The binder covers a stretch of β-sheet and its flanking loops on the target, a DUF1249 domain-containing protein. This surface mixes charged and small polar side chains with exposed aromatic and aliphatic ones, and the 75-residue minibinder meets it mainly through its second, fourth and fifth helices.

Target sequence: MQESPKIWRLYNRLLSIAIDEFRDIVESGEIFCSNITKEPLKLRLYLCDESFIDIYYSIKGKYSYHWNRMLTHNEIYRHDNAPHFRWQKLSTFPKHFHNGSENNVISSSLSDDPETAIREFLNFVMEKLKRKN

Starting binder sequence: MEYTPEEVMKMDNDEIYFYFSSFKGLRKIFEQTKEYFRRYKETGDEKALRHGLAAYKVLEAFRPDLAKEAEKILQ

Here is the predicted structure of the unmutated complex.
């Protein structure tokens, strides 16, 4: 089996944080792997409201935190650092935040440190879940 | 934005994830993957296999359920 041990350890660490510290909103999680390359593709966290979060990291320092509420709310919330030309004028470029929909994009203050980032993102999710829709 | 199998074959995981994370055409990619895999199984066309595997990489990232279904053709 060919794998990226650093990314595997990271996803397991992030899963531990999610399960141990955010059990009120996170029911379970799963690391998805390629059937062809056997490498990790993403970490998925399943939330108590039937939504889910996909977390992606690469060894090159790219990442995505994507909360998918399409089934229940027709909304997505995503922090990522893809350097799309379209976002070059944001003060946090290449970091940006899709806030409720793909086209509603603002600056992202999410930490580049993964253990900090997951806590920041899950706190945001927890606060959003407390609010009236 | 237009994607060819040759362009996808050259993409690394970051490029695939960022270009296709908001892509609405994943069902079409699924049907194309199946068509390429069938062509390979029926004729041995190695170019079809390579094109199918390129499309399959996109499915694995975003719709692993569809990827799993498509790979049954190669079995």
């Amino acid at each position: 089996m060919q794998e990226s041990p650093k990314i595997w350890r990271l996803y397991n660490r992030l899963l531990s944080i999610a399960i141990d510290e955010f059990r009120d909103i996170v029911e379970s999680g799963e690391i998805f792997c390629s059937n062809i390359t056997k490498e990790p593709l993403k970490l998925r966290l399943y939330l108590c409201d039937e939504s889910f979060i996909d977390i992606y990291y690469s060894i090159k320092g790219k990442y995505s935190y994507h909360w998918n509420r399409m089934l229940t709310h027709n909304e997505i919330y995503r922090h990522d650092n893809a350097p799309h030309f379209r976002w070059q004028k944001l003060s946090t470029f290449p970091k940006h935040f899709h806030n409720g929909s793909e086209n509603n994009v603002i600056s992202s203050s999410l930490s580049d440190d993964p253990e900090t980032a997951i806590r920041e993102f899950l706190n945001f999710v927890m606060e959003k879940l407390k609010r009236k829709n | 934005m237009e994607y060819t199998p040759e362009e996808v074959m050259k993409m690394d995981n970051d490029e695939i994830y960022f270009y296709f994370s908001s892509f609405k055409g994943l069902r079409k990619i699924f049907e194309q993957t199946k068509e390429y895999f069938r062509r390979y199984k029926e004729t041995g066309d190695e170019k079809a296999l390579r094109h199918g595997l390129a499309a399959y990489k996109v499915l694995e990232a975003f719709r692993p359920d569809l990827a799993k279904e498509a790979e049954k053709i190669l079995q």

All structures and binding effects described here are computed, not measured, and may be mistaken. Each mutant is made from the running best binder and compared with it, and substitutions are carried forward only where stated.

## Mutant 1: position 12

With Asp12 to Phe, the modelled interface deteriorates sharply. Asp12 lies in a binder loop and forms a salt bridge with target Lys60. Phenylalanine cannot pair with that charge, which may explain why the mutant has no reliable placement on the target.

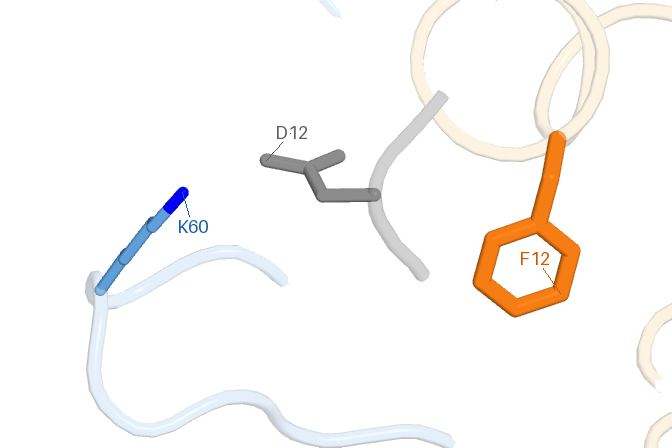
Asp12 to Phe overlaid on the earlier pose, with the old side chain in gray, the new one in orange and target Lys60 in blue. These views use one predicted model apiece and draw its polar contacts as dashes; the text follows the consensus of the predictions, so the two can differ.

## Mutant 2: position 14

Asp14 to Leu underperforms badly in silico. From helix 2, the aspartate hydrogen-bonds to target Tyr56 and Ser58 and rests against target Lys62. No convincing complex emerges with leucine, probably because its side chain offers the two hydroxyl groups no partner.

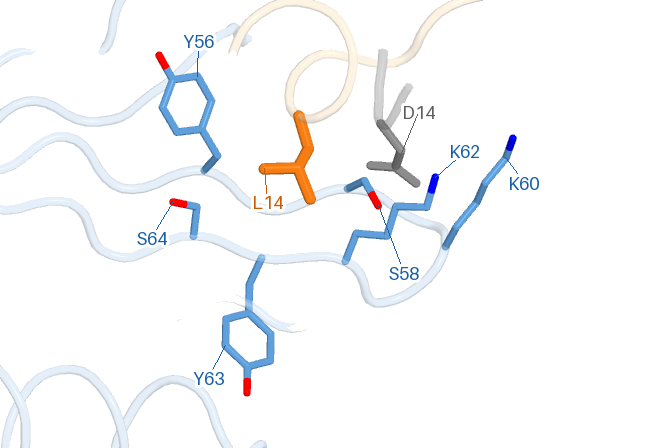
Asp14 to Leu, with target Tyr56, Ser58 and Lys62.

## Mutant 3: position 71

Glu71 to Gln leaves the modelled interface about as good as before. A hydrogen bond from helix 5 to target Asn35 fades to a glancing contact, suggesting that neither this bond nor the charge contributes much.

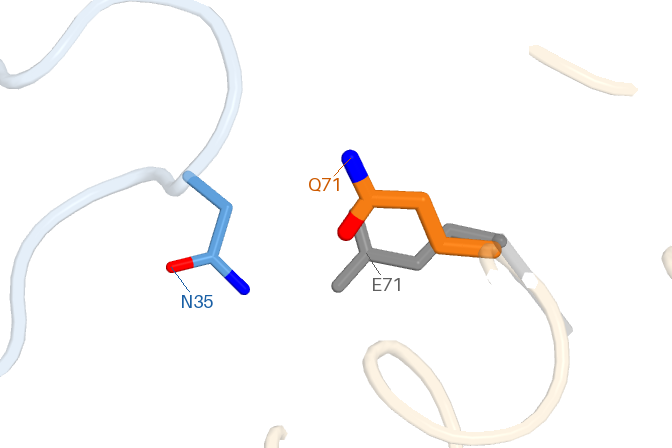
Glu71 to Gln beside target Asn35.

## Mutant 4: position 56

Changing binder Tyr56 to Trp causes a large deterioration in the modelled interface. The tyrosine, in helix 4, lies against target Ile36, whereas the mutant cannot be placed with confidence. The larger indole may fit poorly against this target loop.

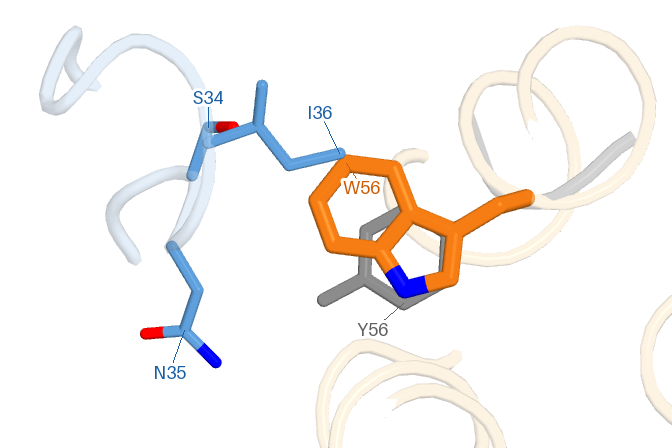
Binder Tyr56 to Trp overlaid on the earlier pose, with target Ser34, Asn35 and Ile36.

## Mutant 5: positions 13 and 17

Together, Asn13 to Glu and Tyr17 to Val underperform in silico. In helix 2, Asn13 only grazes target Glu39 and Tyr56, while Tyr17 leans on target Tyr56 and Ser64. The mutant's placement is uncertain. Repulsion from Glu39 and lost aromatic packing are both plausible causes, but cannot be separated.

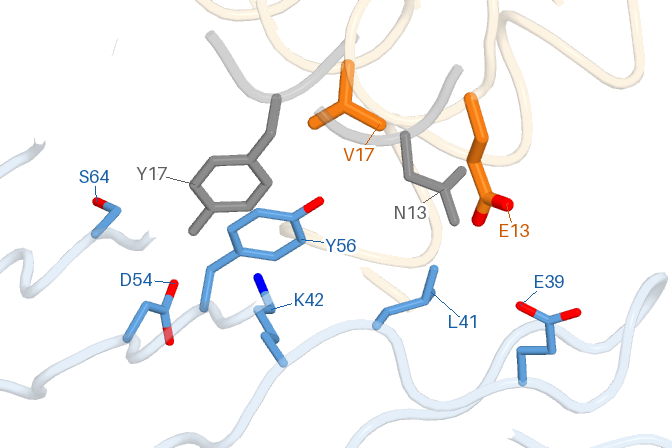
Asn13 to Glu and Tyr17 to Val overlaid on the earlier pose, with target Glu39, Tyr56 and Ser64.

## Mutant 6: position 21

With Ser21 to Met, the modelled interface improves. The serine in helix 2 scarcely reaches target Arg78 and Glu102. Methionine lies against Arg78, probably because its long, flexible chain can meet the arginine's aliphatic stem. Binder Phe62 also gains a backbone hydrogen bond to target Lys42. This mutant becomes the running best.

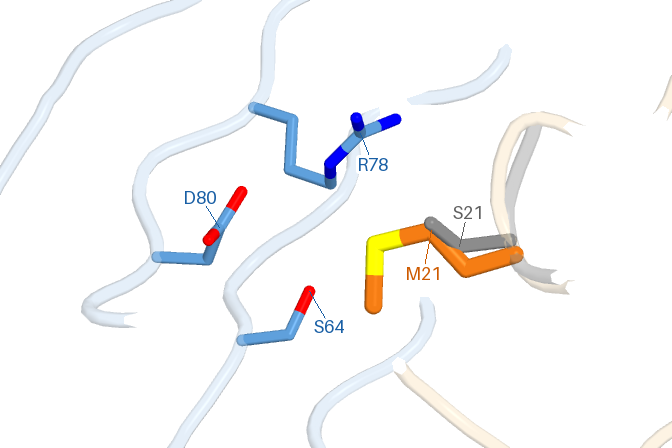
Ser21 to Met, with target Ser64, Arg78 and Asp80.

## Mutant 7: position 60

Glu60 to Leu underperforms by a wide margin in silico. The glutamate in helix 4 hydrogen-bonds to target Ser34 and the backbone of target Asn35. A leucine side chain can accept neither bond, a likely reason that no dependable binding mode is predicted.

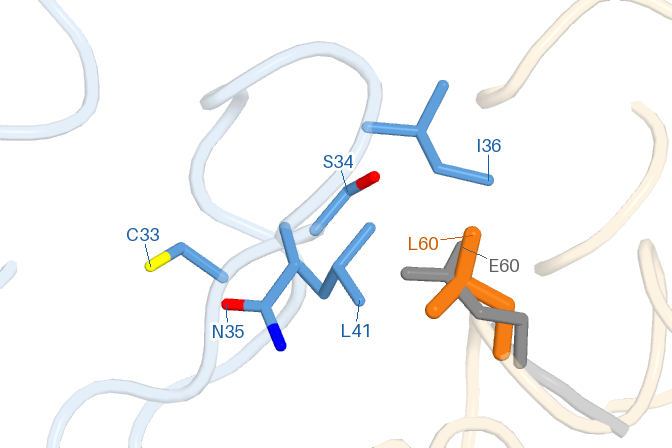
Glu60 to Leu, with target Ser34, Asn35 and Leu41.

## Mutant 8: position 13

Asn13 to Val makes the modelled interface deteriorate severely. The asparagine only brushes target Tyr56, so its contacts do not explain why the mutant lacks a well-defined position. A β-branched residue may be poorly tolerated at the start of helix 2.

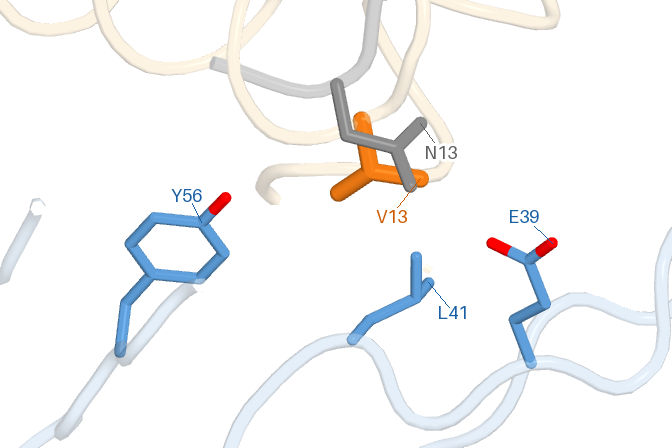
Asn13 to Val, with target Glu39, Leu41 and Tyr56.

## Mutant 9: position 61

Ala61 to Met greatly outperforms the running best in silico. The alanine in helix 4 makes marginal contact with target Leu41, whereas Met61 forms a backbone hydrogen bond to target Lys42, replacing that of binder Phe62. Binder Phe18 gains packing against target Tyr56, Ser64 and Asp80, although binder Asp14 loses its backbone bond to that tyrosine. The longer side chain may help both helices settle against the sheet. Met61 is carried forward with Met21.

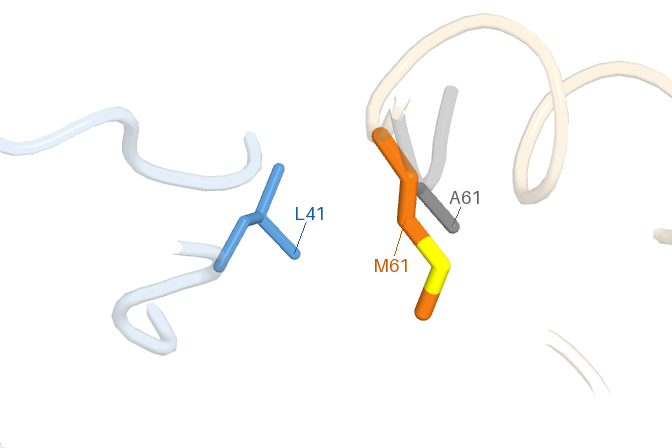
Ala61 to Met beside target Leu41.

## Mutant 10: position 21

After Met21 to Arg, the modelled interface deteriorates markedly. Methionine rests on target His66 and Arg78. Arginine gains a salt bridge with target Asp80, and binder Asp14 recovers its backbone bond, but the new positive charge sits close to Arg78. Repulsion and lost packing against His66 appear to outweigh the gains.

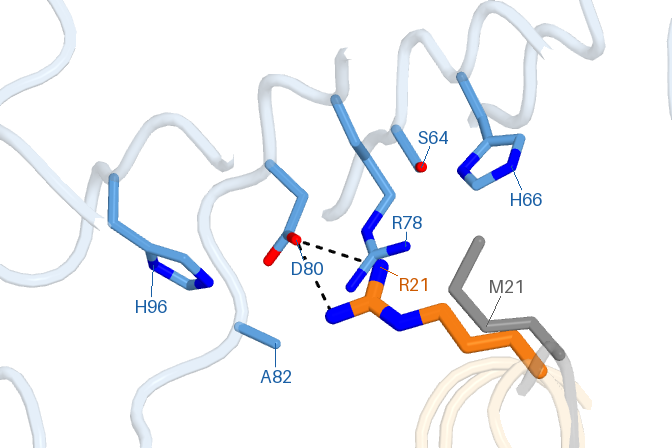
Met21 to Arg, with target His66, Arg78 and Asp80.

## Mutant 11: position 18

Phe18 to Leu heavily underperforms in silico. The ring, projecting from helix 2, covers target Tyr56, Ser64, Asp80 and Ala82, while leucine merely skims target Ala82 and His84. The binder shifts, gaining some contacts elsewhere but parting its Met21 from target His66. A broad, flat side chain seems necessary to seat this helix.

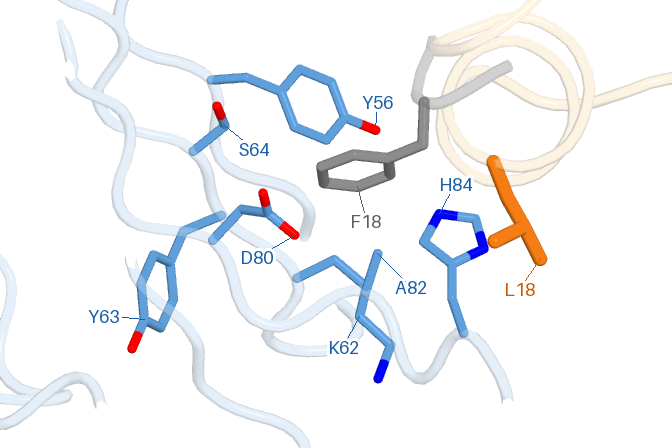
Phe18 to Leu, with target Tyr56, Ser64, Asp80 and Ala82.

## Mutant 12: positions 60 and 71

When Glu60 to Arg accompanies Glu71 to Gln, the modelled interface deteriorates sharply. Glu60 bonds to target Ser34 and Asn35, with Glu71 only grazing the latter, and the mutant has no reliable placement. Since Gln71 alone was neutral in the starting design, the long, positive arginine is the likelier cause.

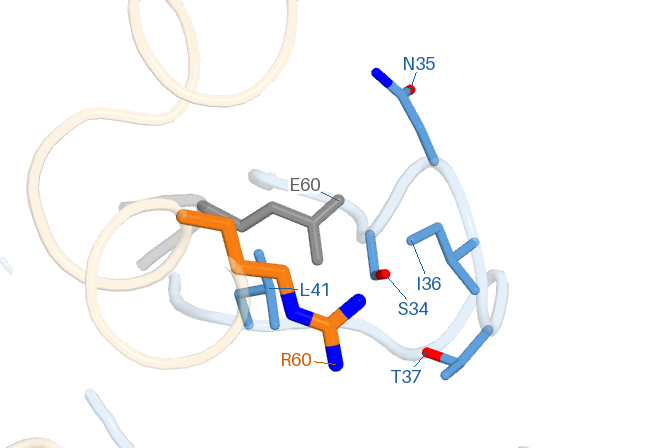
Glu60 to Arg overlaid on the earlier pose, with target Ser34, Asn35 and Leu41.

## Mutant 13: positions 55 and 62

The combination of Ala55 to Leu and Phe62 to Gln outperforms in silico. Both sit in helix 4. Before and after, position 55 has no consistent target contact and position 62 only brushes target Lys42, so direct contacts do not explain the gain. Binder Leu53 and Glu60 now pack against target Ile36 and Leu41, respectively, perhaps through a small adjustment of the helix. Neither substitution can be credited alone, and both enter the running best.

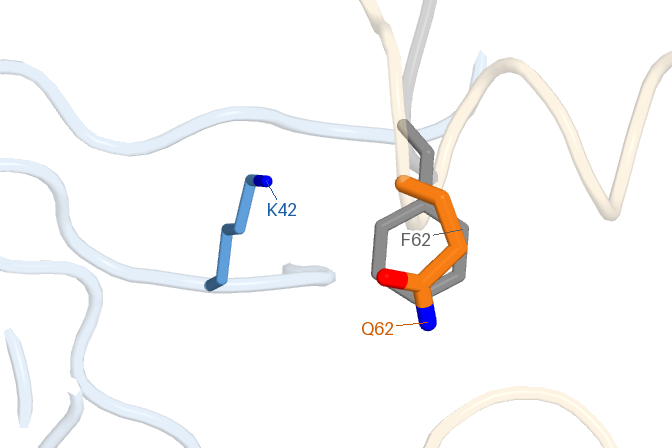
Phe62 to Gln beside target Lys42.

## Mutant 14: positions 60 and 62

Glu60 to Lys with Gln62 to Lys underperforms severely in silico. No convincing complex is predicted. The pair removes the carboxylate that bonds to target Ser34 and Asn35 and adds positive charge near target Lys42, either of which could be costly.

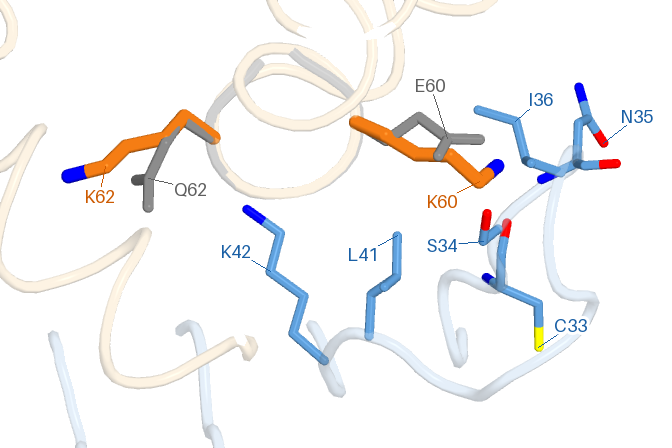
Glu60 to Lys and Gln62 to Lys overlaid on the earlier pose, with target Ser34, Asn35 and Lys42.

## Mutant 15: position 60

With Glu60 to Lys alone, the modelled interface again deteriorates steeply. The binder's position is uncertain even with its Gln62 retained. Leucine, arginine and lysine all lack glutamate's acceptor oxygens, which suggests that the hydrogen bonds to target Ser34 and Asn35 are what matter here.

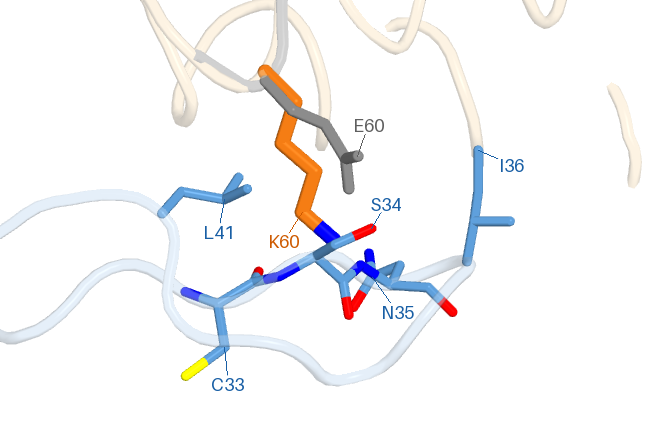
Glu60 to Lys overlaid on the earlier pose, with target Ser34, Asn35 and Leu41.

## Mutant 16: positions 14 and 17

Asp14 to Trp plus Tyr17 to Phe greatly underperforms in silico. Tryptophan lies against target Lys62, Tyr63 and Ala82 but forfeits the hydrogen bonds to target Tyr56 and Ser58. Phe17 keeps contact with target Tyr56 and adds Ser64. Elsewhere, binder Asp12, Phe18 and Ser22 lose their respective contacts with target Lys60, Tyr56 and Glu102. Added packing apparently cannot replace the polar network, consistent with Asp14 to Leu, although neither substitution is isolated here.

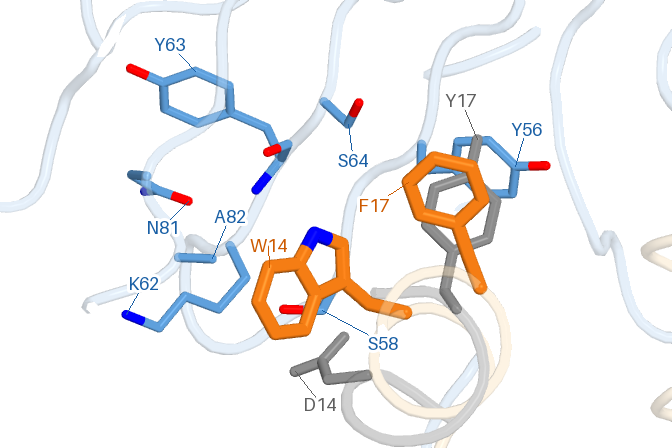
Asp14 to Trp and Tyr17 to Phe, with target Tyr56, Ser58, Lys62 and Ser64.

## Mutant 17: position 61

Met61 to Phe performs on a par with the running best in silico. Both residues contact target Leu41 and make the backbone bond to target Lys42. The ring also reaches target Tyr56, without evident benefit, and methionine stays.

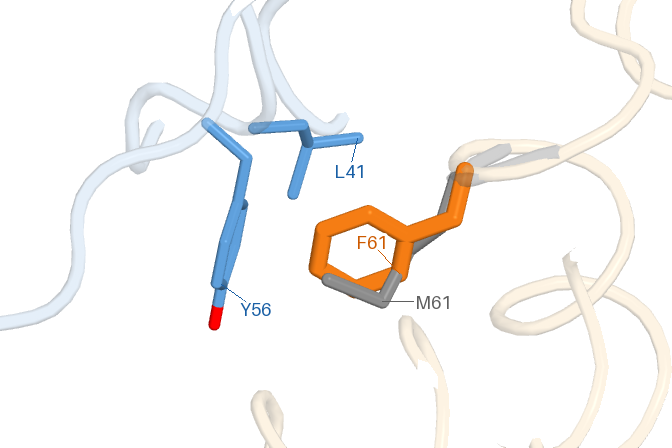
Met61 to Phe, with target Leu41 and Tyr56.

## Mutant 18: position 12

On changing Asp12 to Glu, the modelled interface deteriorates. The charge is preserved, yet the salt bridge with target Lys60 dwindles to a faint contact. The extra methylene probably carries the carboxylate out of position.

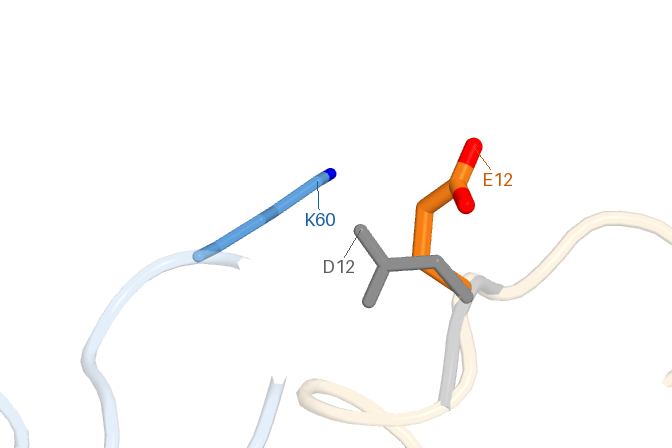
Asp12 to Glu beside target Lys60.

## Mutant 19: positions 13 and 21

Asn13 to Tyr combined with Met21 to Arg underperforms in silico. Position 13 trades a hydrogen bond to target Glu39 for one to target Thr37, with packing against Glu39 and Leu41. Arg21 bonds to target His66 but again approaches target Arg78. Binder Tyr17 gains contact with target Ser64, while binder Ser22 loses its bond to target Glu102 and binder Glu60 its packing against Leu41. Repulsion from Arg78 would fit the earlier arginine mutant, but the tyrosine's own effect is unresolved.

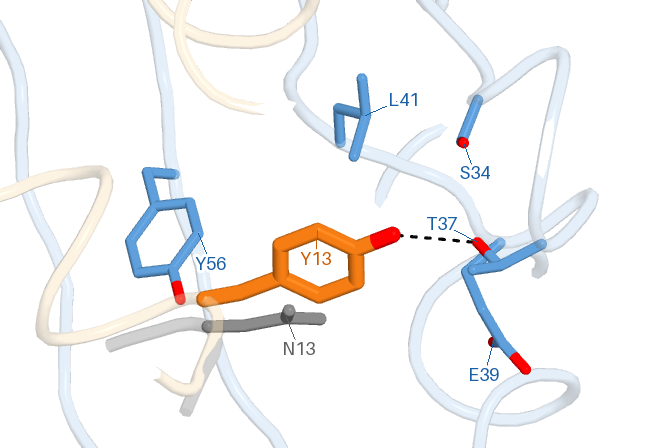
Asn13 to Tyr, with target Thr37, Glu39 and Leu41.

## The resulting design

The best design overall carries Ser21 to Met, Ala55 to Leu, Ala61 to Met and Phe62 to Gln. It far outperforms the starting binder in silico, and its interface is predicted with confidence.

Final binder sequence: MEYTPEEVMKMDNDEIYFYFMSFKGLRKIFEQTKEYFRRYKETGDEKALRHGLALYKVLEMQRPDLAKEAEKILQ

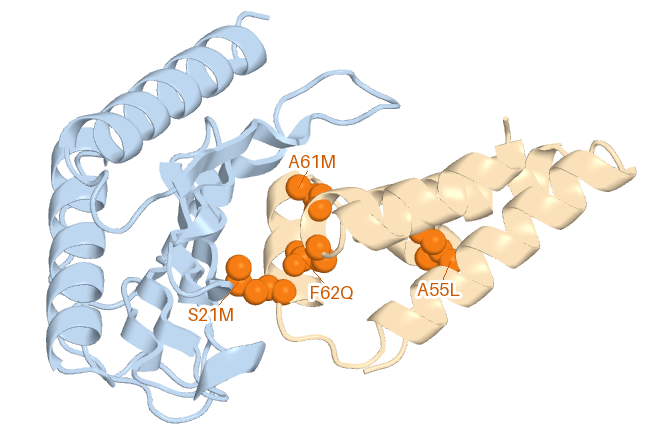
The final complex, with the target in pale blue, the binder in pale orange and side chains that differ from the start as orange spheres.

Against this target, the predictions favor well-placed acidic anchors on the binder: Asp12 for target Lys60, Asp14 for target Tyr56 and Ser58, and Glu60 for target Ser34 and Asn35. Around these they favor ample packing, from Phe18 across the sheet, Met21 against target His66 and Arg78, binder Tyr56 against target Ile36, and methionine or phenylalanine at position 61 against target Leu41. Binder Asn13 is best retained, Leu55 and Gln62 are favored as a pair, and position 71 tolerates glutamine.

The predictions argue against hydrophobic replacements for the acidic anchors, positive charge at binder positions 21 and 60, leucine at 18 and tryptophan at 56. Geometry appears to count alongside charge, since even glutamate is a poorer modelled fit than aspartate at position 12.